# Side-chain substitutions in a minibinder against *Bacillus anthracis* pXO2-32

The surface considered here was a patch of loops, with a few strand and helix residues, on the uncharacterized *Bacillus anthracis* protein pXO2-32/BXB0031/GBAA_pXO2_0031. The design set against it was a helical minibinder of 88 residues.

Target sequence: CGGSSVPYKKDDTYKDSKDNFITITAENEWRVKGSQNSEANYKVESTEYKGDSHSVVAISVKEKINGSDPLLVVNDYHYYILSPRENGFSLTPIGTSHPNSAQWKEFQEGFKGANDKEEFLKKEVANVNKQNIFKKTN

Starting design: SKAKMKEVMKQMKEIVEAVAYRMKNEVEDFQESQQEFMKDMKKNKGDPKKAKALKAQMARKQARFQMDMADLMEEGQASLAKAMAKLQ

The predicted pose of the binder on its target:
């Protein structure tokens, strides 16, 4: 069976290799704390761009708590591929959140044309310079 | 008013700082990819098929980096324009 790639259990906390922490605070909300005392609450919204276990989410700042926003969402929102990992997930940026960005449009066209949506998403994840893997800490 | 101007200038400064920090992170990630590429090329210098594949992979990662940097600049400019529009 395919497990969910989106963490939903309230109060679960995940950490990446750069000491960024994600705490699930509600169904579609995360609190993220970065290593530089940065902290913010985020909205995490599903999109139609989904495979069997990989999916695209739109992440936007709901409230800055301290410092700069640790996910560095410079516009209204930023698209990420949310991918399952053992005891966690990874976040892979597709580009910036600008609605007319060439990178986002190229992704949409590629996804629409792909015969295997899950394989398309996996290939996009493999093409980044560094995968950002969050592992459950509690 | 002066208070509104001060608040908008603060927002613009925060946008510039966030873009700069994100660009720095993208550069660091790309530099790590370059180091891995050089290490892999040394390991496989007797295998021209693998060397060709590694070079193709590195070219794709460089293109992705360039697109990400350009996109960050575009998004920063759009965010700054949105902040400035609040000054009436």
């Amino acid at each position: 069976c395919g497990g969910s790639s989106v963490p939903y259990k309230k109060d679960d906390t995940y950490k990446d290799s750069k000491d960024n922490f994600i705490t699930i605070t509600a169904e579609n909300e995360w609190r993220v704390k970065g290593s530089q005392n940065s902290e913010a609450n985020y909205k995490v919204e599903s999109t139609e761009y989904k495979g069997d276990s990989h999916s695209v989410v739109a992440i936007s700042v709901k409230e800055k708590i301290n410092g700069s926003d640790p996910l560095l969402v410079v516009n209204d929102y930023h698209y990420y591929i949310l991918s399952p990992r053992e005891n966690g997930f990874s976040l892979t940026p597709i580009g910036t959140s600008h609605p007319n960005s060439a990178q986002w449009k190229e992704f949409q066209e590629g996804f629409k044309g792909a015969n295997d949506k899950e394989e398309f998403l996996k290939k996009e994840v493999a093409n980044v310079n560094k995968q950002n893997i969050f592992k459950k800490t509690n | 008013s002066k208070a509104k101007m001060k608040e908008v200038m603060k927002q613009m400064k925060e946008i510039v700082e966030a873009v700069a920090y994100r660009m720095k992170n993208e550069v660091e990630d790309f530099q790590e990819s370059q180091q891995e590429f050089m290490k892999d090329m040394k390991k496989n210098k007797g295998d021209p098929k693998k060397a060709k594949a590694l070079k193709a992979q590195m070219a794709r990662k460089q293109a992705r980096f360039q697109m990400d940097m350009a996109d960050l600049m575009e998004e920063g400019q759009a965010s700054l324009a949105k902040a400035m529009a609040k000054l009436q």

Every structure and outcome below came from computation, and none was measured at the bench. Each trial made substitutions in the current lead, the best binder design up to that point, and was compared with it.

## Trial 1

With Ala20→Met/Asp71→Glu/Glu75→Leu/Ser79→Phe in place, predicted binding was about the same as for the starting design. The substitutions added hydrophobic bulk to both helices and lengthened an acidic side chain. Neither design could be placed reliably on the target, so contacts offered no explanation. The starting design was kept.

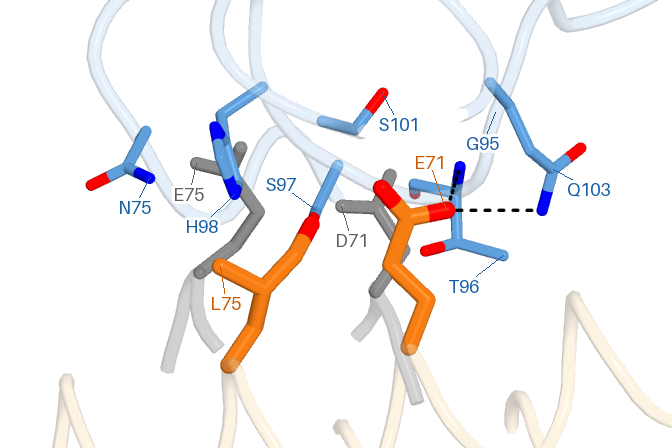
Asp71→Glu/Glu75→Leu near target Thr96, His98 and Gln103, with old side chains in gray, new ones in orange and target residues in blue. Throughout, dashed lines are the polar contacts of just the one model drawn; the text goes by what most predictions agree on, which may be fewer bonds.

## Trial 2

Pro48→Lys/Ala63→Lys/Asp71→Glu/Ser79→His had a favorable predicted effect on binding. The binder now took a defined position, with Glu71 resting against target Thr96 and hydrogen-bonding to its backbone, and His79 lying against target Val74. Neither new lysine made a lasting contact.

An acid suits an exposed backbone amide, but Glu71 had also appeared in trial 1, and none of these helix 2 changes could be credited alone. All four were carried forward.

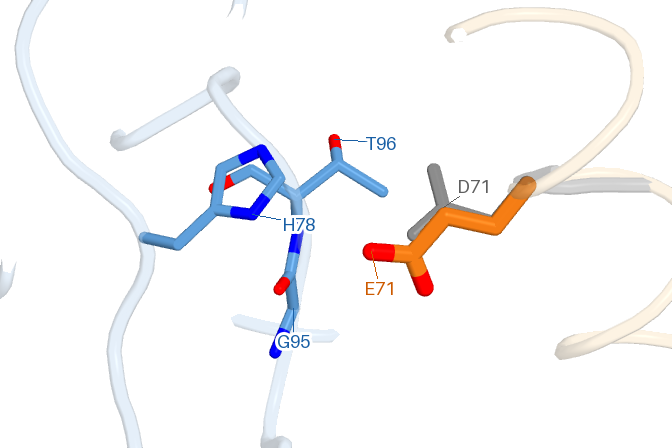
Asp71→Glu near target His78, Gly95 and Thr96, with the old binder laid onto the new pose.

## Trial 3

The Glu14→His/Arg22→Val variant had lower predicted affinity than the current lead. In helix 1, Glu14 had grazed target Gly67 and Ser68, while Arg22 had leaned on target Leu72. The variant had no dependable placement and was dropped. Valine may have been too short to replace arginine against this loop, although its effect was not isolated.

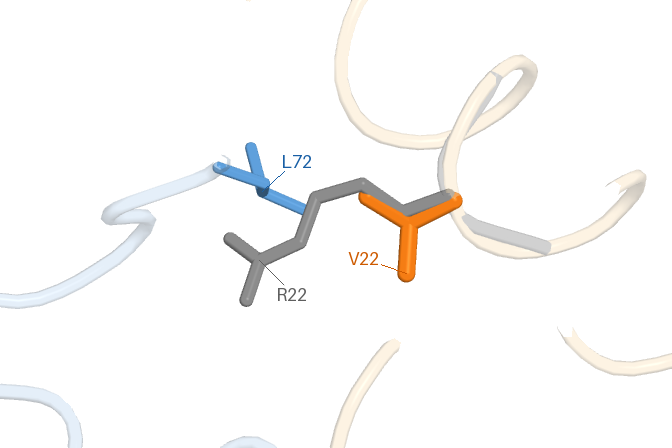
Arg22→Val beside target Leu72, with the old binder laid onto the new pose.

## Trial 4

With Glu14→Ala/Ala78→Pro, the binder was expected to hold more loosely than the current lead. The faint contacts of Glu14 with target Gly67 and Ser68, and of Ala78 with target Val74, disappeared.

The binder shifted, gaining hydrogen bonds from Tyr21 to target Gln36 and from Arg22 to the target backbone at Leu72 and Thr96, while Asp29 lost its salt bridge to target Lys18. The new bonds apparently did not compensate for the rearrangement, and the pair was discarded.

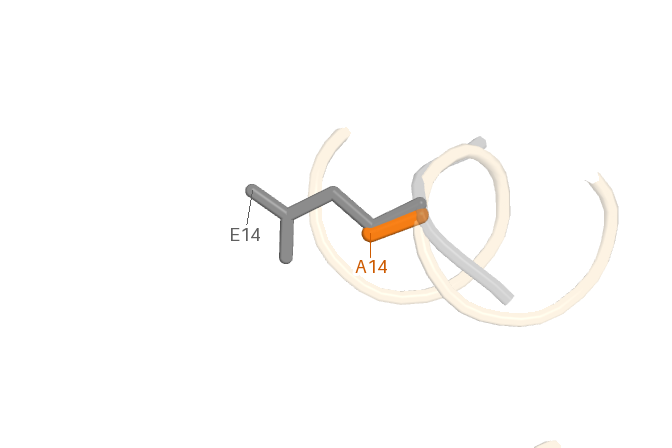
Glu14→Ala, with the old binder laid onto the new pose and no target residue near enough to draw.

## Trial 5

Carrying Tyr21→Lys/Ser33→His/Lys61→Thr/Glu71→Thr, the design was predicted to bind more loosely. Ser33 and the backbone of Lys61 had both hydrogen-bonded to target Asn129, Glu71 had bonded to the target Thr96 backbone, and Tyr21 had brushed target Ser35. No reliable pose remained, plausibly because two polar attachment points were disturbed together. The current lead stood.

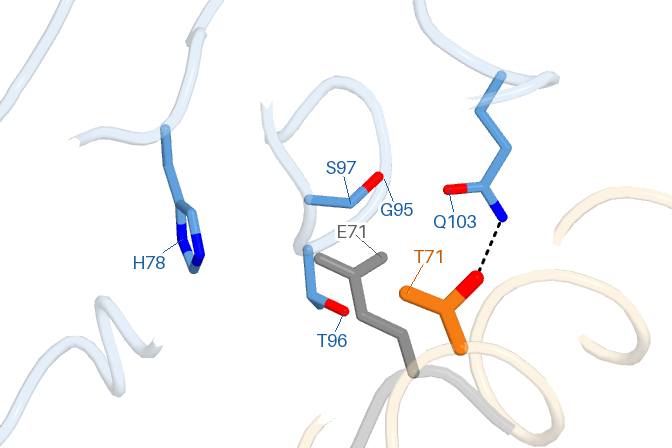
Glu71→Thr near target Gly95, Thr96 and Gln103.

## Trial 6

The binder was changed by Glu14→Ala/Phe37→Tyr/Lys52→Ala/His79→Phe, and modelled binding was impaired. Phe37 and Lys52 had no persistent partners, Glu14 had only skimmed the target, and His79 had rested on target Val74.

The variant's placement was uncertain, and it was set aside. Glu14 had been replaced in trials 3 and 4 as well, but always alongside other changes, and its slight contacts did not explain the losses.

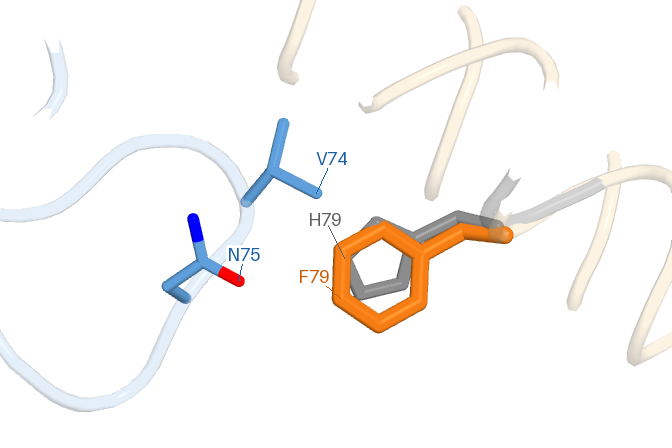
His79→Phe near target Val74 and Asn75, with the old binder laid onto the new pose.

## Trial 7

With Ala18→Thr/Asn25→Gln/Asp29→Tyr/Glu75→Gln in place, predicted binding was weaker than for the current lead. Asp29 had formed a salt bridge with target Lys18 and lain against target Lys130, and Glu75 had met target Val74. Ala18 and Asn25 had lightly touched target Ser68 and Lys18, respectively.

A bulky tyrosine may have fitted poorly beside the two lysines, but without a trustworthy pose this remained conjecture. None of the changes was kept.

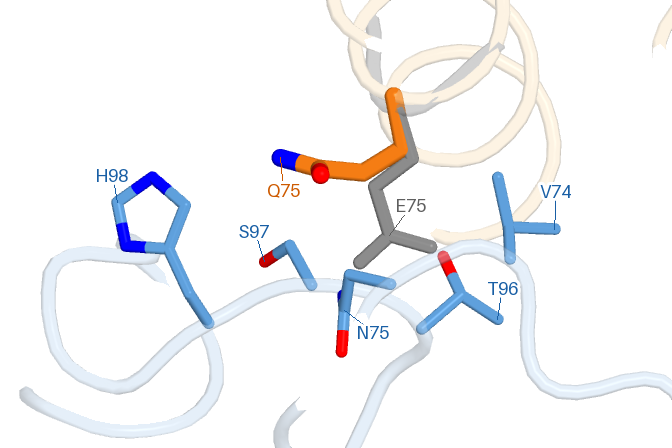
Glu75→Gln near target Val74, Asn75 and His98, with the old binder laid onto the new pose.

## Trial 8

Gln11→Trp/Asn25→Tyr had a strongly unfavorable predicted effect on binding. Gln11 had made no sustained contact, and Asn25 had only just reached target Lys18. With large aromatic rings at both helix 1 positions, the binder no longer settled clearly on the target. Crowding at the interface edge was one possible cause, and the pair was rejected.

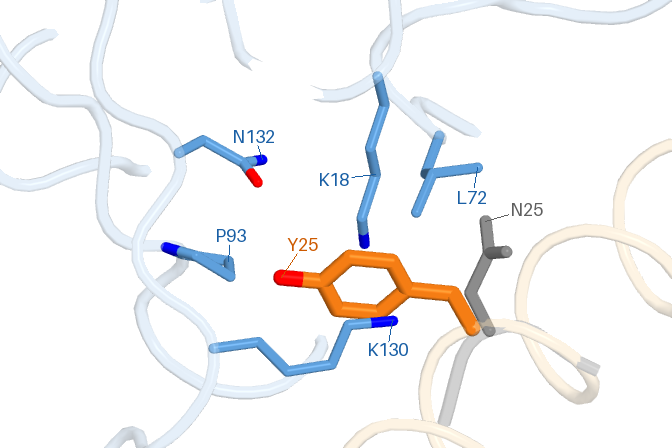
Asn25→Tyr near target Lys18, Leu72 and Lys130, with the old binder laid onto the new pose.

## Trial 9

The Glu75→Leu/Ala78→Tyr variant had far higher predicted affinity than the current lead. Both helix 2 positions had previously touched target Val74, Ala78 only faintly. Now Leu75 grazed target Leu71, Tyr78 lay against target His98, and His79 no longer rested on target Val74.

Leucine may have spared the cost of holding a charge near nonpolar side chains, while tyrosine offered a ring to the histidine. Their contributions were not separated, and both entered the current lead.

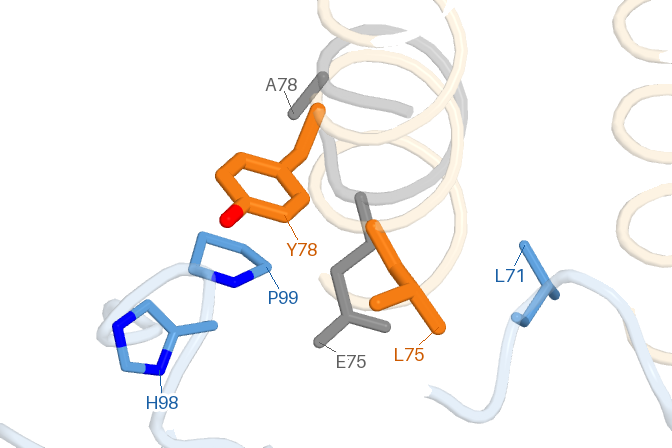
Glu75→Leu/Ala78→Tyr near target Leu71, His98 and Pro99, with the old binder laid onto the new pose.

## Trial 10

With Asn25→Tyr/Leu75→Phe, the binder was expected to hold far more loosely than the current lead. Asn25 and Leu75 had made glancing contacts with target Lys18 and Leu71, respectively, and the variant had no credible pose. Tyr25 had now accompanied two large losses, suggesting little room for a ring there, although Phe75 could also have contributed. Neither was retained.

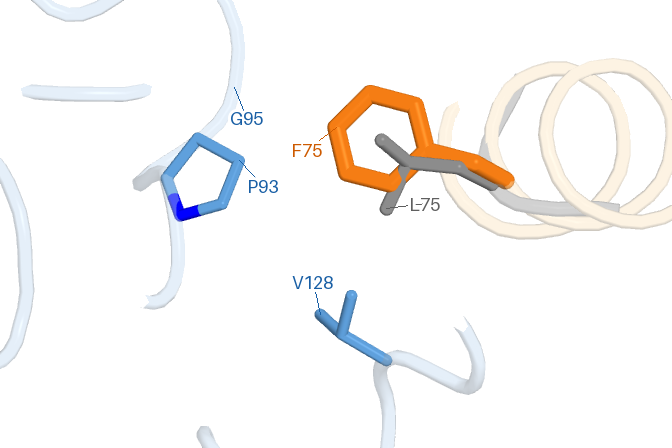
Leu75→Phe with target Pro93, Gly95 and Val128, the old binder laid onto the new pose.

## Trial 11

Carrying Phe30→Tyr/Ala70→Lys, the design was predicted to bind much like the current lead. Either ring at binder position 30 lay against target Asn129, and position 70 had no steady partner before or after.

Arg64 gained a hydrogen bond to the target Glu124 backbone, and Glu74 and Leu75 met target Asn100 and His98, but Asp29 lost its bridge to target Lys18. These changes may have balanced, and the current lead was unchanged.

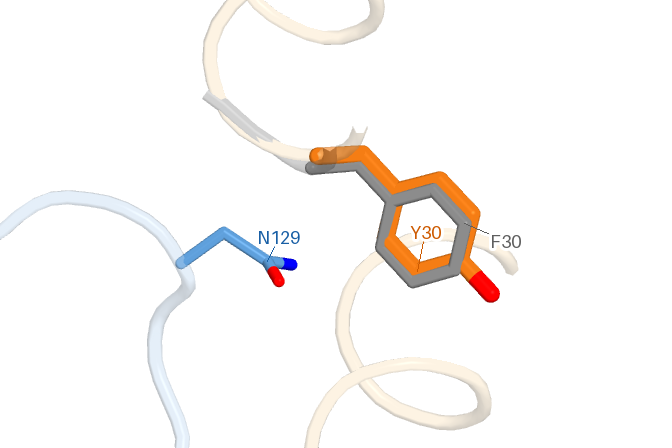
Phe30→Tyr beside target Asn129.

## Trial 12

The binder was changed by Ser33→Thr/Lys52→Ala/Glu71→Asp/Tyr78→Pro, with essentially no net effect on modelled binding. Asp71 preserved the hydrogen bond to the target Thr96 backbone and bonded to target Gln103 in place of Ser101, suggesting that either acid could serve. Thr33 kept only serine's bond to the target Asn129 backbone, Ala52 remained unengaged, and Pro78 gave up the contact with target His98.

Elsewhere, the binder backbone gained bonds to target Gln103 and Thr96 but lost its bond to target Asn129. The variant was not adopted.

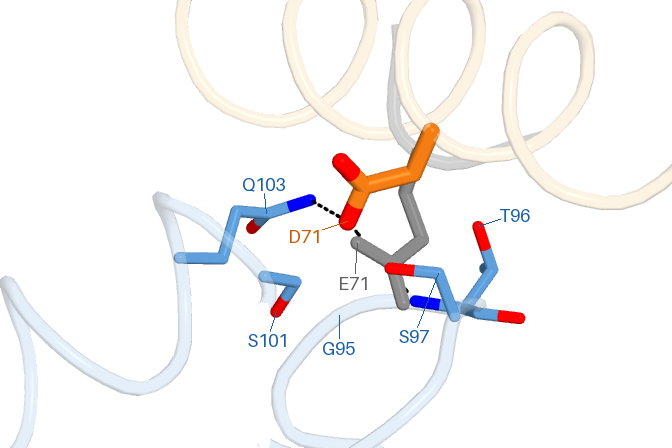
Glu71→Asp near target Thr96, Ser101 and Gln103.

## Trial 13

The Asp29→Asn/Ser33→Thr variant had higher predicted affinity than the current lead. Neutral Asn29 stayed against target Lys130 but lost the salt bridge to target Lys18 and the contact with target Asn129. Thr33 hydrogen-bonded to that asparagine's side chain, without serine's backbone bond or packing, and Phe30 drew away from it.

In helix 2, Lys61 gained a bond to the target Val128 backbone, while Glu74 bonded to target His98 and met target Asn100. The benefit may therefore have come from better seating of helix 2. Both substitutions were carried forward.

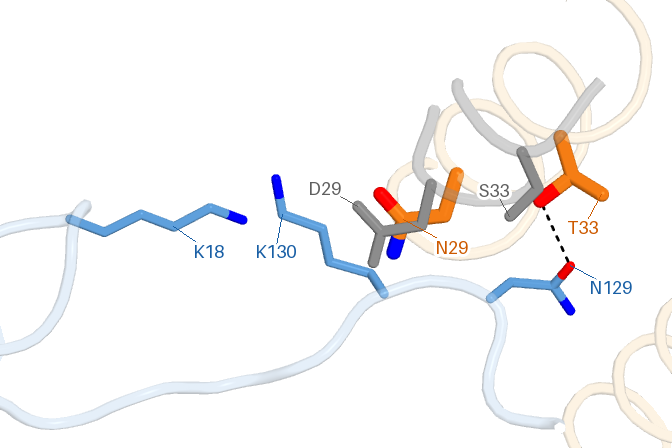
Asp29→Asn/Ser33→Thr near target Lys18, Asn129 and Lys130.

## Trial 14

Phe30→Tyr/Arg60→Gly had an unfavorable predicted effect on binding. Arg60 had lain along target Asn127 and hydrogen-bonded to it, whereas glycine scarcely reached it. Either ring at binder position 30 merely brushed target Asn129.

Despite gains that included a salt bridge from Glu32 to target Lys130, Glu74 and His79 lost hydrogen bonds to target His98 and Leu71, and Leu75 left target His78. Since Tyr30 had been tolerated in trial 11, glycine, which also destabilizes helices, was the likelier cause. The pair was dropped.

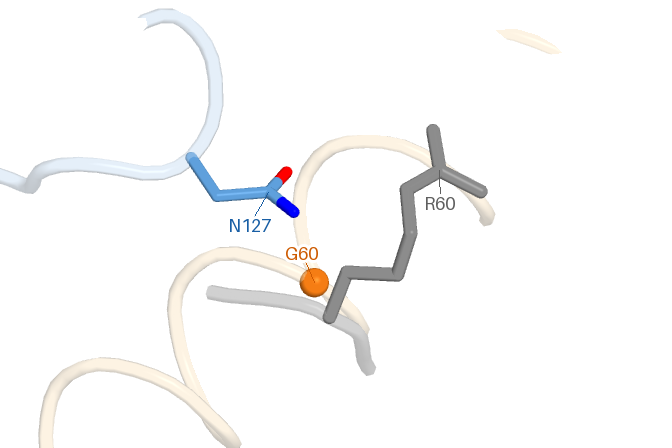
Arg60→Gly beside target Asn127.

## Trial 15

The Met58→Phe/Tyr78→Pro variant had predicted affinity similar to that of the current lead. Binder position 58 had no lasting contact in either form, and proline again removed the packing against target His98. Other contacts were traded: Glu32 bridged to target Lys130, for example, while Val19 left target Leu71.

As in trial 12, the tyrosine ring seemed dispensable, hinting that Leu75 had mattered more in trial 9. The current lead was kept.

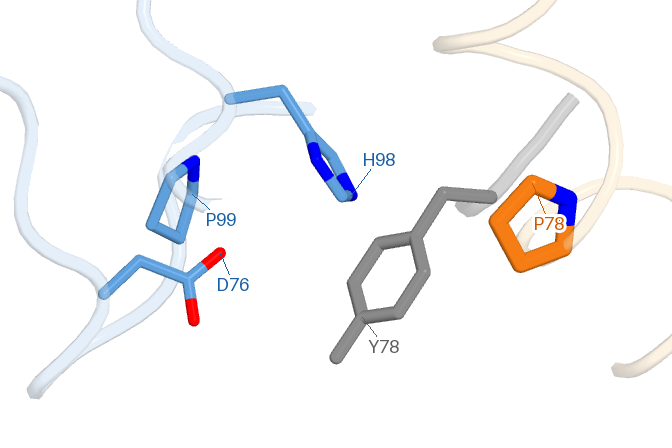
Tyr78→Pro near target Asp76, His98 and Pro99.

## Trial 16

With Arg60→Gln/Tyr78→His, the binder was expected to hold far more loosely than the current lead. Gln60 only grazed target Asn127, losing arginine's hydrogen bond, and the binder's new His78 bonded to target Asn75 instead of resting on target His98.

The binder shifted, bringing Tyr21 to target Gln36 and Arg22 to target Leu72, while Ile15 left target Pro70 and Ala18 left target Pro70 and Leu71. A weakened anchor at position 60, a competing bond from position 78, or both may have driven the move. The variant was rejected.

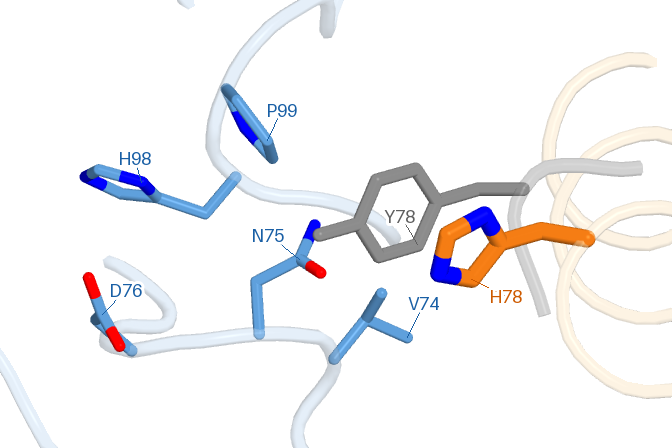
Tyr78→His near target Asn75, Asp76 and His98.

## The best design and what the target favored

The best design came from trial 13 and was predicted to bind far better than the start. It combined Asp29→Asn/Ser33→Thr/Pro48→Lys/Ala63→Lys/Asp71→Glu/Glu75→Leu/Ala78→Tyr/Ser79→His, and its interface was modelled with confidence.

Final design: SKAKMKEVMKQMKEIVEAVAYRMKNEVENFQETQQEFMKDMKKNKGDKKKAKALKAQMARKQKRFQMDMAELMELGQYHLAKAMAKLQ

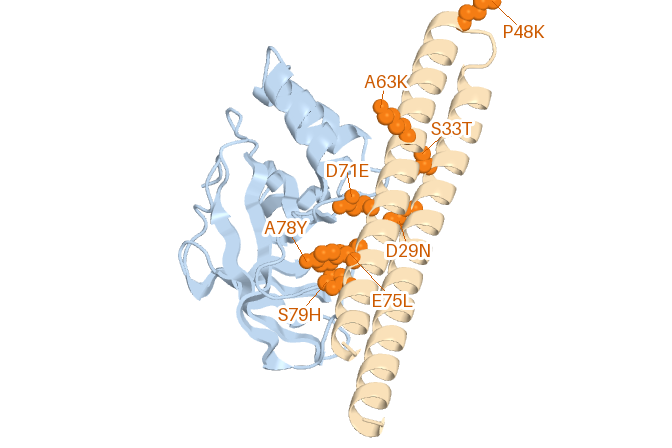
The whole final complex, with the target in pale blue, the binder in pale orange and side chains that differ from the start as orange spheres.

The predictions favored nonpolar cover for target Pro70 and Leu71, supplied by binder Ile15, Ala18, Val19 and Leu75. Beside these, binder Arg22 formed a salt bridge with target Asp69, and binder His79 bonded to the target Leu71 backbone.

Along helix 2, they favored an acid at position 71 facing target Thr96, accompanied by Met67 and Asp68 at target Gln103 and Glu74 at target His98. Long, basic Arg60, Lys61 and Arg64 engaged the target stretch from Asn127 to Asn129. In helix 1, small, neutral, polar residues at positions 29 and 33 suited target Lys130 and Asn129. Neither the salt bridge to target Lys18 nor a ring at binder position 78 appeared essential.

Although every substitution was tested alongside others, the predictions argued against shortening binder Arg22 or Arg60, replacing Glu14, removing the acid at position 71, and especially placing tyrosine at position 25.